# Substitutions in a minibinder against a Streptomyces OmpA family protein

A lone tyrosine sits on a helix of the target, an OmpA family protein from an unclassified Streptomyces. Beside that helix runs a strand with backbone groups available for pairing, and several arginines lie around the site.

Target sequence, possibly a single domain: MTFTADDARLAPGADRYLRPVADSLERCGTDVVVTITGHTARVGAGASGFALSGRRARAVSERLVRLGVSPALIGSVEGVGSTRPRVDNMPGGVFAERLARQNRRVEITVTPKEGPGRS

Starting binder, 69 residues: GVRRKEGEMKDPDEIADIMEHFLRRYKRATMTLTPDDDGNATLVVRIYDDDDPDLLLEEITFSYYAPPQ

In silico complex, binder last:
Amino acid sequence: MTFTADDARLAPGADRYLRPVADSLERCGTDVVVTITGHTARVGAGASGFALSGRRARAVSERLVRLGVSPALIGSVEGVGSTRPRVDNMPGGVFAERLARQNRRVEITVTPKEGPGRS
Amino acid sequence: GVRRKEGEMKDPDEIADIMEHFLRRYKRATMTLTPDDDGNATLVVRIYDDDDPDLLLEEITFSYYAPPQ
Repeated sequence: MTFTADDARLAPGADRYLRPVADSLERCGTDVVVTITGHTARVGAGASGFALSGRRARAVSERLVRLGVSPALIGSVEGVGSTRPRVDNMPGGVFAERLARQNRRVEITVTPKEGPGRS
Repeated sequence: GVRRKEGEMKDPDEIADIMEHFLRRYKRATMTLTPDDDGNATLVVRIYDDDDPDLLLEEITFSYYAPPQ
């Protein structure tokens, strides 16, 4: 299992969805930087999961490199734990697994290497 | 306008061709990988305007379903 509550391991079949990502990054050229950010669900009142989310981000980063992505493209690899939820998985203070699984994720962000006109 | 395109993860080359098409033109994108407990996964690709990082131009969802075999 990949990205369950306590797991950062990539499933054996992960290459099926990571290979197209790697190929696309390799073909886009060197004028971008890639940030890889790991996330967890919230499971209590406070922020948590920083180590686990870091391991998730690192697992994805290392696999993308093995699949051909230049390490020089990867500007940062970080875990933010439960501090940046996509959805509130504790509505009314009650854990909702359906929402939590949307927060258990890795985001791969592509931005211009020296972004023109950024304010 | 947001454009949305949904595809199944049946062929890695289909996904790569679509992603290459957008990433050759646009240099602001996110790819959100959300695996689940059953070996399935969702990959959501969001393409943003190069000059306005809040302007979503395309959102494409790919679904990977682990074979039951």

All structures and binding effects here come from computer modelling, not from measurement.

Initially, the binder's first helix lies against target Pro20, Val21 and Ser24, while its second strand pairs with target Val106, Ile108 and Val110. Each candidate carries two substitutions in the binder and is compared with the baseline, the best design so far.

## Leucine for Met19, phenylalanine for Ala41

With leucine in place of Met19 and phenylalanine in place of Ala41, predicted binding holds steady. In the helix, leucine covers target Val21 and Ser24 as methionine does. On the third strand, phenylalanine keeps target Tyr17 and adds Ala14, but binder Leu33 loses Tyr17, so the gain may be offset. The baseline stays.

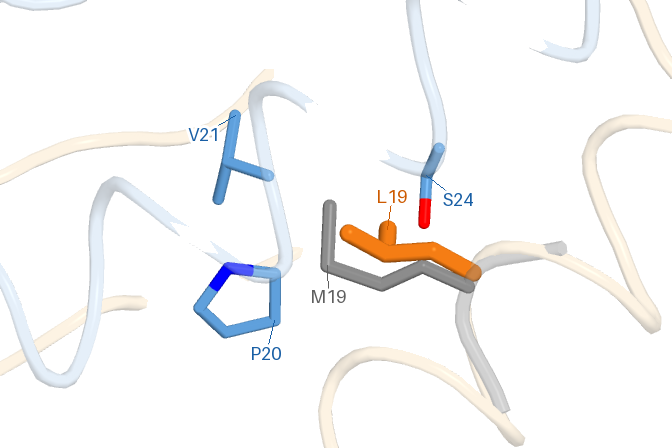
Leucine in place of Met19 near target Pro20, Val21 and Ser24, with the old side chain gray, the new one orange and target residues blue. Dashes in these pictures mark polar contacts in a single prediction; a bond that most other predictions lack is treated as absent in the text.

## Glutamine for Ala29, tyrosine for Met31

Glutamine in place of Ala29 and tyrosine in place of Met31 are predicted to diminish binding. Both strand positions keep their backbone hydrogen bonds, but tyrosine leans on target Val110 instead of Val21 and Ile108. The binder shifts, and its Lys27 loses a salt bridge to target Asp31. The rigid ring may fit poorly where flexible methionine nestles. Neither is kept.

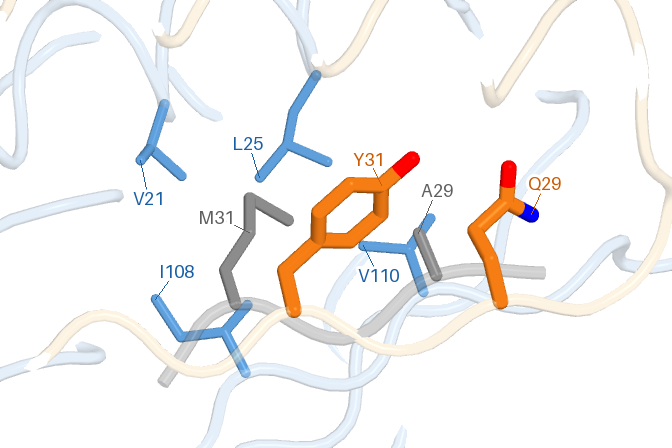
Tyrosine in place of Met31 and glutamine in place of Ala29, with target Val21, Leu25, Ile108 and Val110.

## Isoleucine for Glu20, leucine for Lys27

This candidate, with isoleucine in place of Glu20 and leucine in place of Lys27, is predicted to diminish binding. Isoleucine still touches target Arg27 but cannot form a salt bridge. In the loop, leucine gives up lysine's bonds to target Asp31 and the Cys28 backbone, and only grazes Val110 and Pro112. Losing these polar links plausibly outweighs new packing nearby, and the pair is dropped.

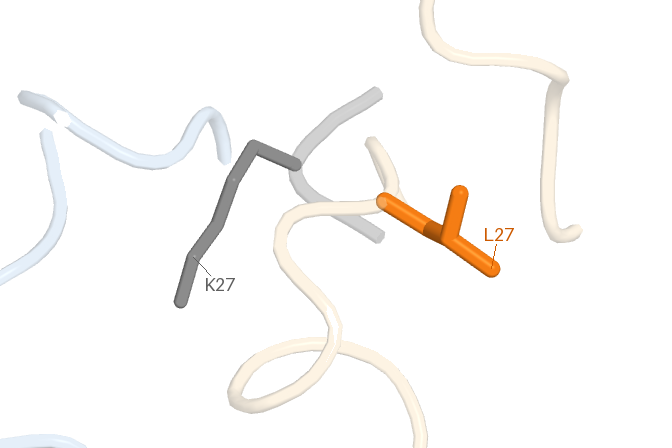
Leucine in place of Lys27, with the old binder laid onto the new pose.

## Methionine for Leu23, proline for Met31

Methionine in place of Leu23, together with proline in place of Met31, is predicted to boost binding. The helix side chain moves from target Cys28 to Val110. Proline also packs on Val110, and the backbone bond at position 31 moves there from target Ile108.

The strand pairing has slid by two residues, so binder Leu33 now pairs with Ile108. Proline lacks a backbone NH, which may disfavor the old alignment. Binder Asp11 also gains a salt bridge to target Arg16, while binder Lys27 loses its own. This becomes the baseline.

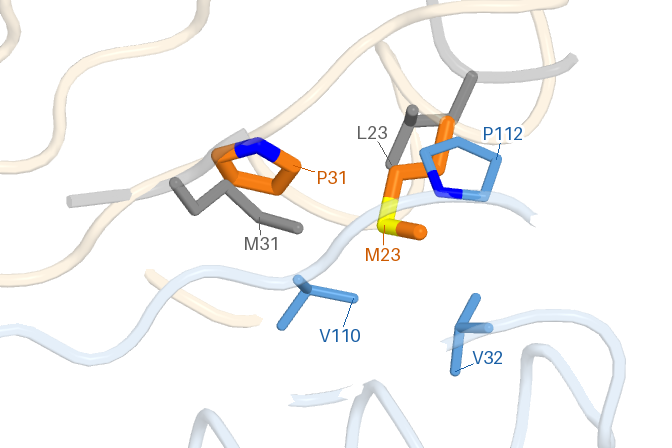
Proline in place of Met31 and methionine in place of Leu23 near target Val32, Val110 and Pro112, with the old binder laid onto the new pose.

## Leucine for Thr32, isoleucine for Leu33

Leucine in place of Thr32 and isoleucine in place of Leu33 are predicted to diminish binding sharply. In the baseline, these central strand residues supply a hydrogen bond to target Thr109 and packing on Tyr17 and Val21. Leucine lacks threonine's hydroxyl, and isoleucine branches closer to the backbone. Either could matter, but the candidate has no reliable placement to inspect and is discarded.

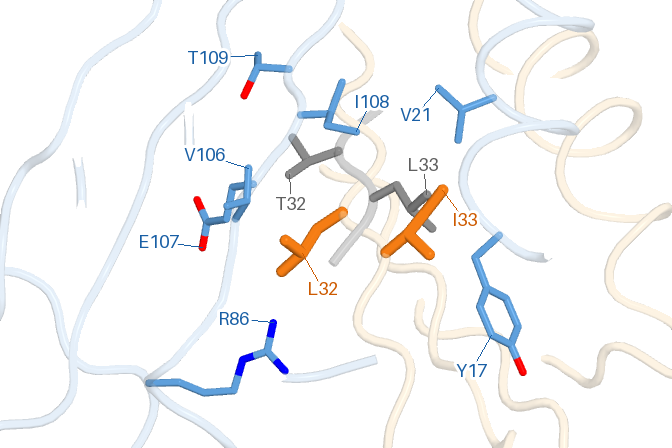
Isoleucine in place of Leu33 and leucine in place of Thr32, with target Tyr17, Val21, Ile108 and Thr109.

## Serine for Asp37, histidine for Asn40

Serine in place of Asp37, paired with histidine in place of Asn40, is predicted to diminish binding greatly. The loop aspartate forms a salt bridge with target Arg104 and a hydrogen bond to the Phe3 backbone, whereas neutral serine merely brushes Arg101. Position 40 hardly meets target Tyr17 either way, so the lost acid is the likelier cause. The baseline stands.

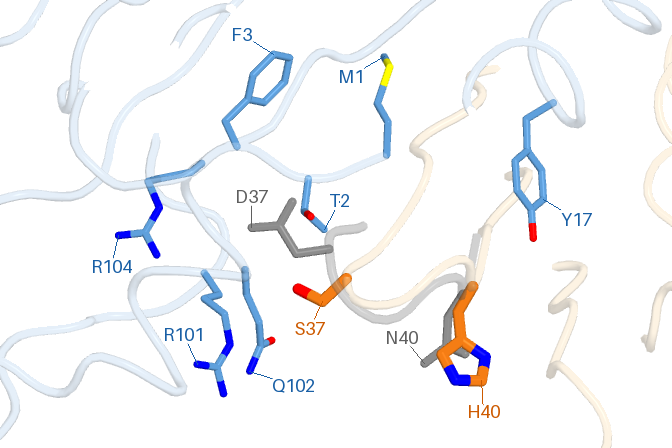
Serine in place of Asp37 and histidine in place of Asn40, with target Phe3, Tyr17, Arg101 and Arg104.

## Histidine for Asp11, threonine for Met23

Next, histidine in place of Asp11 and threonine in place of Met23 are predicted to diminish binding. Histidine abandons the loop's salt bridge to target Arg16. The shorter threonine touches target Pro112 instead of Val110, and binder Pro31 loses its Val110 packing too. Either loss could contribute, and neither substitution is retained.

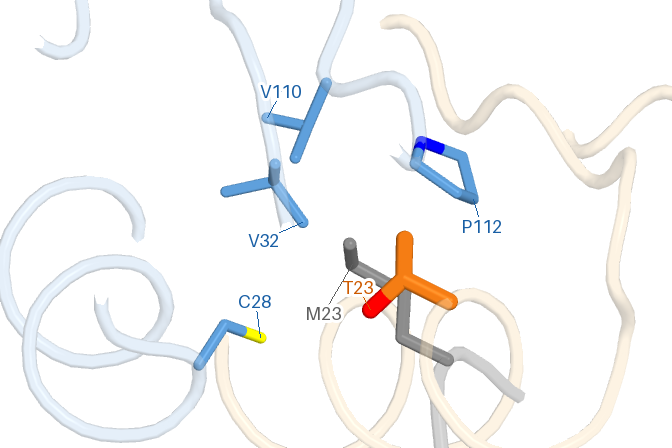
Threonine in place of Met23, with target Cys28, Val32, Val110 and Pro112.

## Serine for Asp13, tyrosine for Glu20

Predicted binding is about the same with serine in place of Asp13 and tyrosine in place of Glu20, both in the helix. Position 13 contributes little in either form. Tyrosine trades the salt bridge with target Arg27 for packing against it, suggesting that a ring can stand in for the charge. The baseline is unchanged.

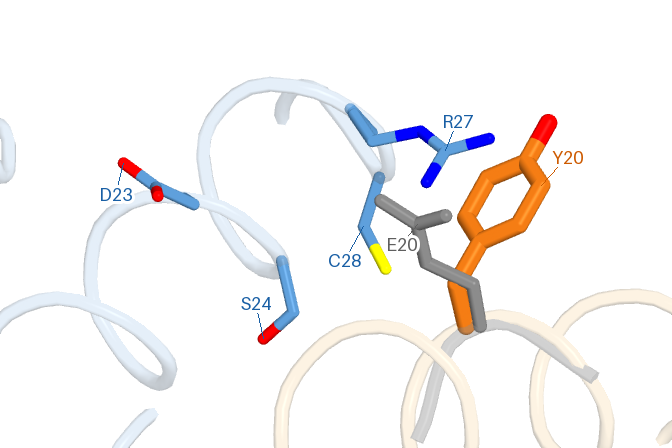
Tyrosine in place of Glu20, with target Asp23, Ser24, Arg27 and Cys28.

## Valine for Thr30, glutamate for Asp37

Valine in place of Thr30 and glutamate in place of Asp37 are predicted to boost binding. Valine preserves the strand's packing on target Thr111. Glutamate, one carbon longer than aspartate, forms salt bridges with both target Arg101 and Arg104, though it loses the Phe3 bond and approaches negatively charged Glu97. That reach may explain the gain, but valine could contribute. Both enter the baseline.

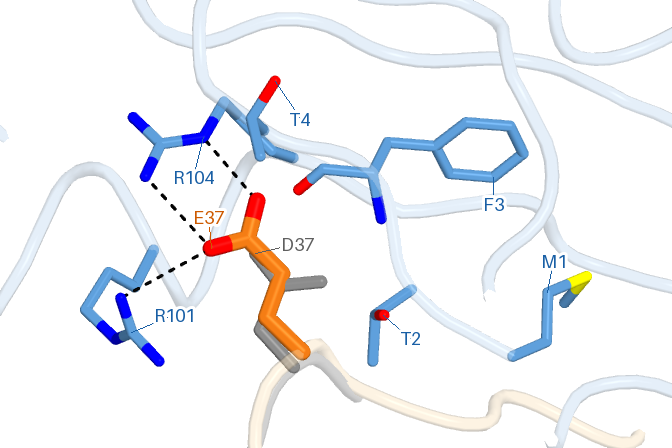
Glutamate in place of Asp37, with target Phe3, Arg101 and Arg104.

## Glutamate for Asp17, glutamate for Thr42

Glutamate in place of both Asp17 and Thr42 leaves predicted binding level. Helix position 17 remains peripheral. On the third strand, a hydrogen bond to target Arg86 becomes a salt bridge, while binder Arg28 loses one to target Glu114. These changes may cancel, and the baseline holds.

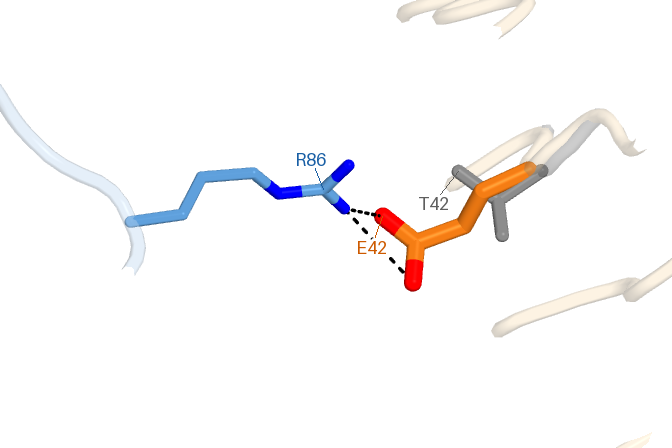
Glutamate in place of Thr42, with target Arg86.

## Serine for Ala16, leucine for Met23

Serine in place of Ala16 and leucine in place of Met23 make little predicted difference. Small serine still fits against target Pro20 and adds Ser24. Leucine keeps target Cys28 and Val110 and adds Pro112, so either sizeable hydrophobic residue seems to suit this pose. The baseline keeps alanine and methionine.

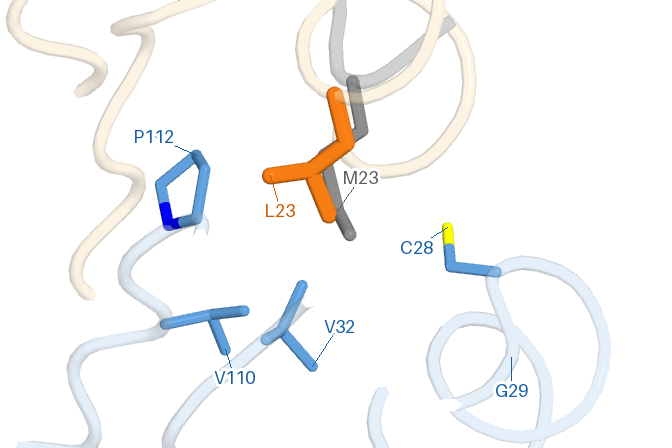
Leucine in place of Met23, with target Cys28, Val110 and Pro112.

## Glutamate for Lys27, leucine for Ala29

A candidate with glutamate in place of Lys27 and leucine in place of Ala29 is predicted to diminish binding severely. In the baseline, both only skim the target around Pro112, so their contacts do not explain the drop, and the candidate's placement is too uncertain to read. Charge reversal or added bulk might disturb the turn into the strand. The pair is set aside.

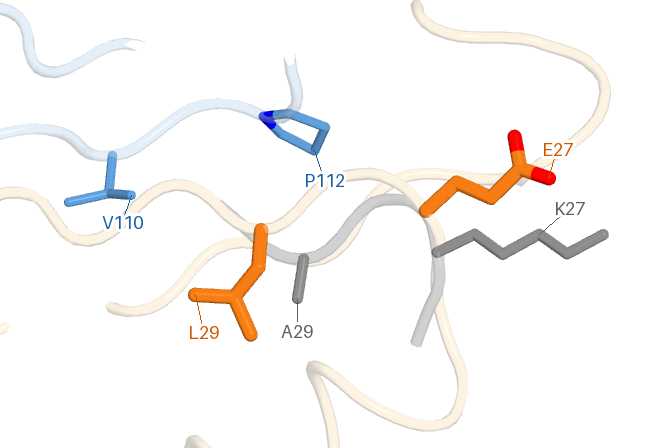
Glutamate in place of Lys27 and leucine in place of Ala29, laid onto the earlier design's pose near target Val110 and Pro112.

## Glycine for Asp36, phenylalanine for Gly39

Glycine in place of Asp36 and phenylalanine in place of Gly39 are predicted to diminish binding. Glycine gains a backbone bond to target Met1, and phenylalanine adds packing on Gly13 and Tyr17. However, the binder's helix loses some contact with target Val21 and Cys28. Reshaping the turn between these strand positions may unsettle the wider fit. Neither carries forward.

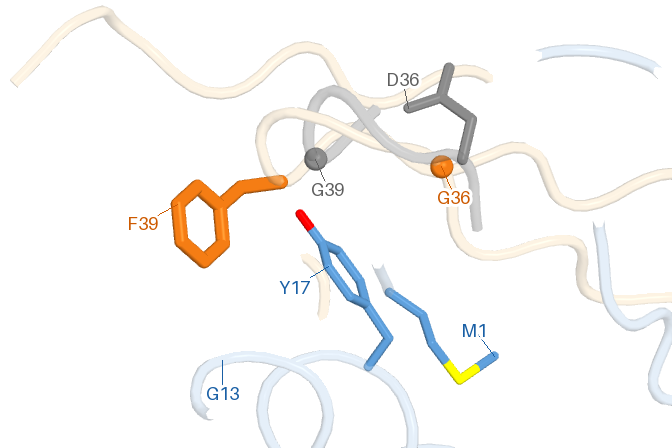
Phenylalanine in place of Gly39 and glycine in place of Asp36, with target Met1, Gly13 and Tyr17.

## Leucine for Pro12, valine for Pro35

Leucine in place of Pro12 and valine in place of Pro35 are predicted to boost binding. Leucine maintains the helix's packing on target Arg16 and Tyr17. Valine keeps Tyr17, adds target Met1 and, having the NH that proline lacks, forms a backbone bond with Val106. Binder Glu37 gains backbone bonds to target Arg101 and Arg104. Extended pairing is a plausible cause, though leucine's share is unknown. This is the new baseline.

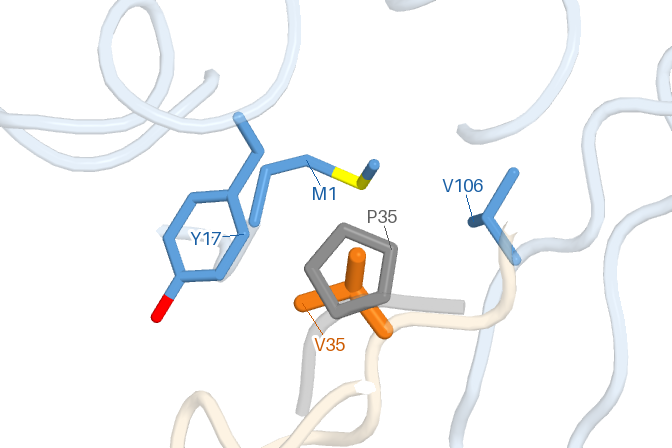
Valine in place of Pro35, with target Met1, Tyr17 and Val106.

## Glutamate for Asp50, asparagine for Asp52

With glutamate in place of Asp50 and asparagine in place of Asp52, predicted binding scarcely moves. Asp50 only grazes target Arg118, and neither new loop residue makes lasting contact, as expected of positions outside the main interface. The baseline remains.

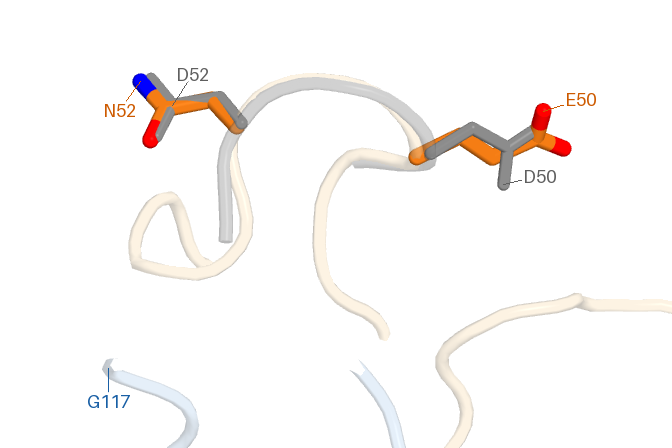
Glutamate in place of Asp50 and asparagine in place of Asp52, with target Gly117.

## Arginine for Ala29, asparagine for Ala66

Arginine in place of Ala29 and asparagine in place of Ala66 are predicted to diminish binding steeply. Arginine, like alanine, hardly reaches target Val110 and Pro112, while the loop asparagine gains a hydrogen bond to target Arg16. Yet binder Ile15 and Met19 lose their packing on target Pro20, Val21 and Ser24. Bulk at position 29 may displace the helix indirectly. Both are rejected.

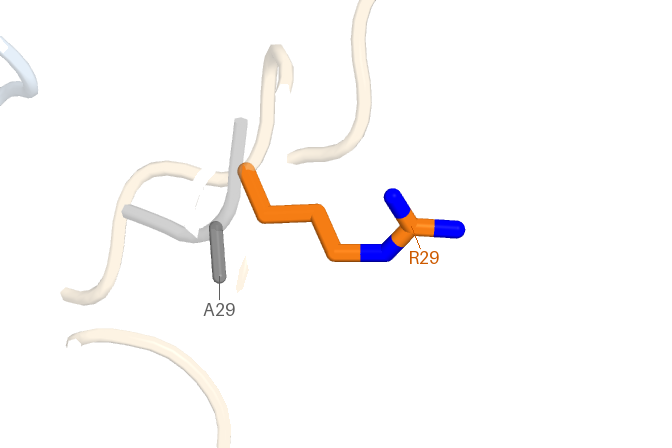
Arginine in place of Ala29, with no target residue close enough to be drawn.

## What the predictions favor

The best design carries Leu12, Met23, Val30, Pro31, Val35 and Glu37. It has a confidently modelled interface and is predicted to bind far better than the start.

Final sequence: GVRRKEGEMKDLDEIADIMEHFMRRYKRAVPTLTVDEDGNATLVVRIYDDDDPDLLLEEITFSYYAPPQ

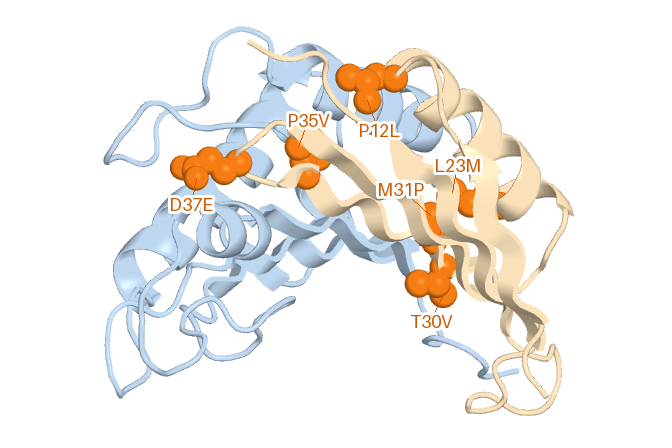
The final complex, with the target pale blue, the binder pale orange and side chains that differ from the start as orange spheres.

The predictions favor a binder strand paired along target Val106 to Val110, with proline at 31, Thr32 and Leu33 preserved, and a backbone NH at 35. Beside it, the binder's helix needs to cover the target's nonpolar patch: Leu12 on Tyr17, Ile15 and a small residue at 16 on Pro20, and methionine or leucine at 19 and 23 on Val21 and Val110.

At the rim, they favor an acid at binder position 37, preferably glutamate, for target Arg101 and Arg104, and glutamate or tyrosine at 20 for target Arg27.

Changes to avoid include neutralizing binder position 37, replacing Lys27, enlarging Ala29 and remodelling the turn at 36 and 39, though each was tested only alongside another substitution. An added contact seems to offer little when it costs the helix its packing.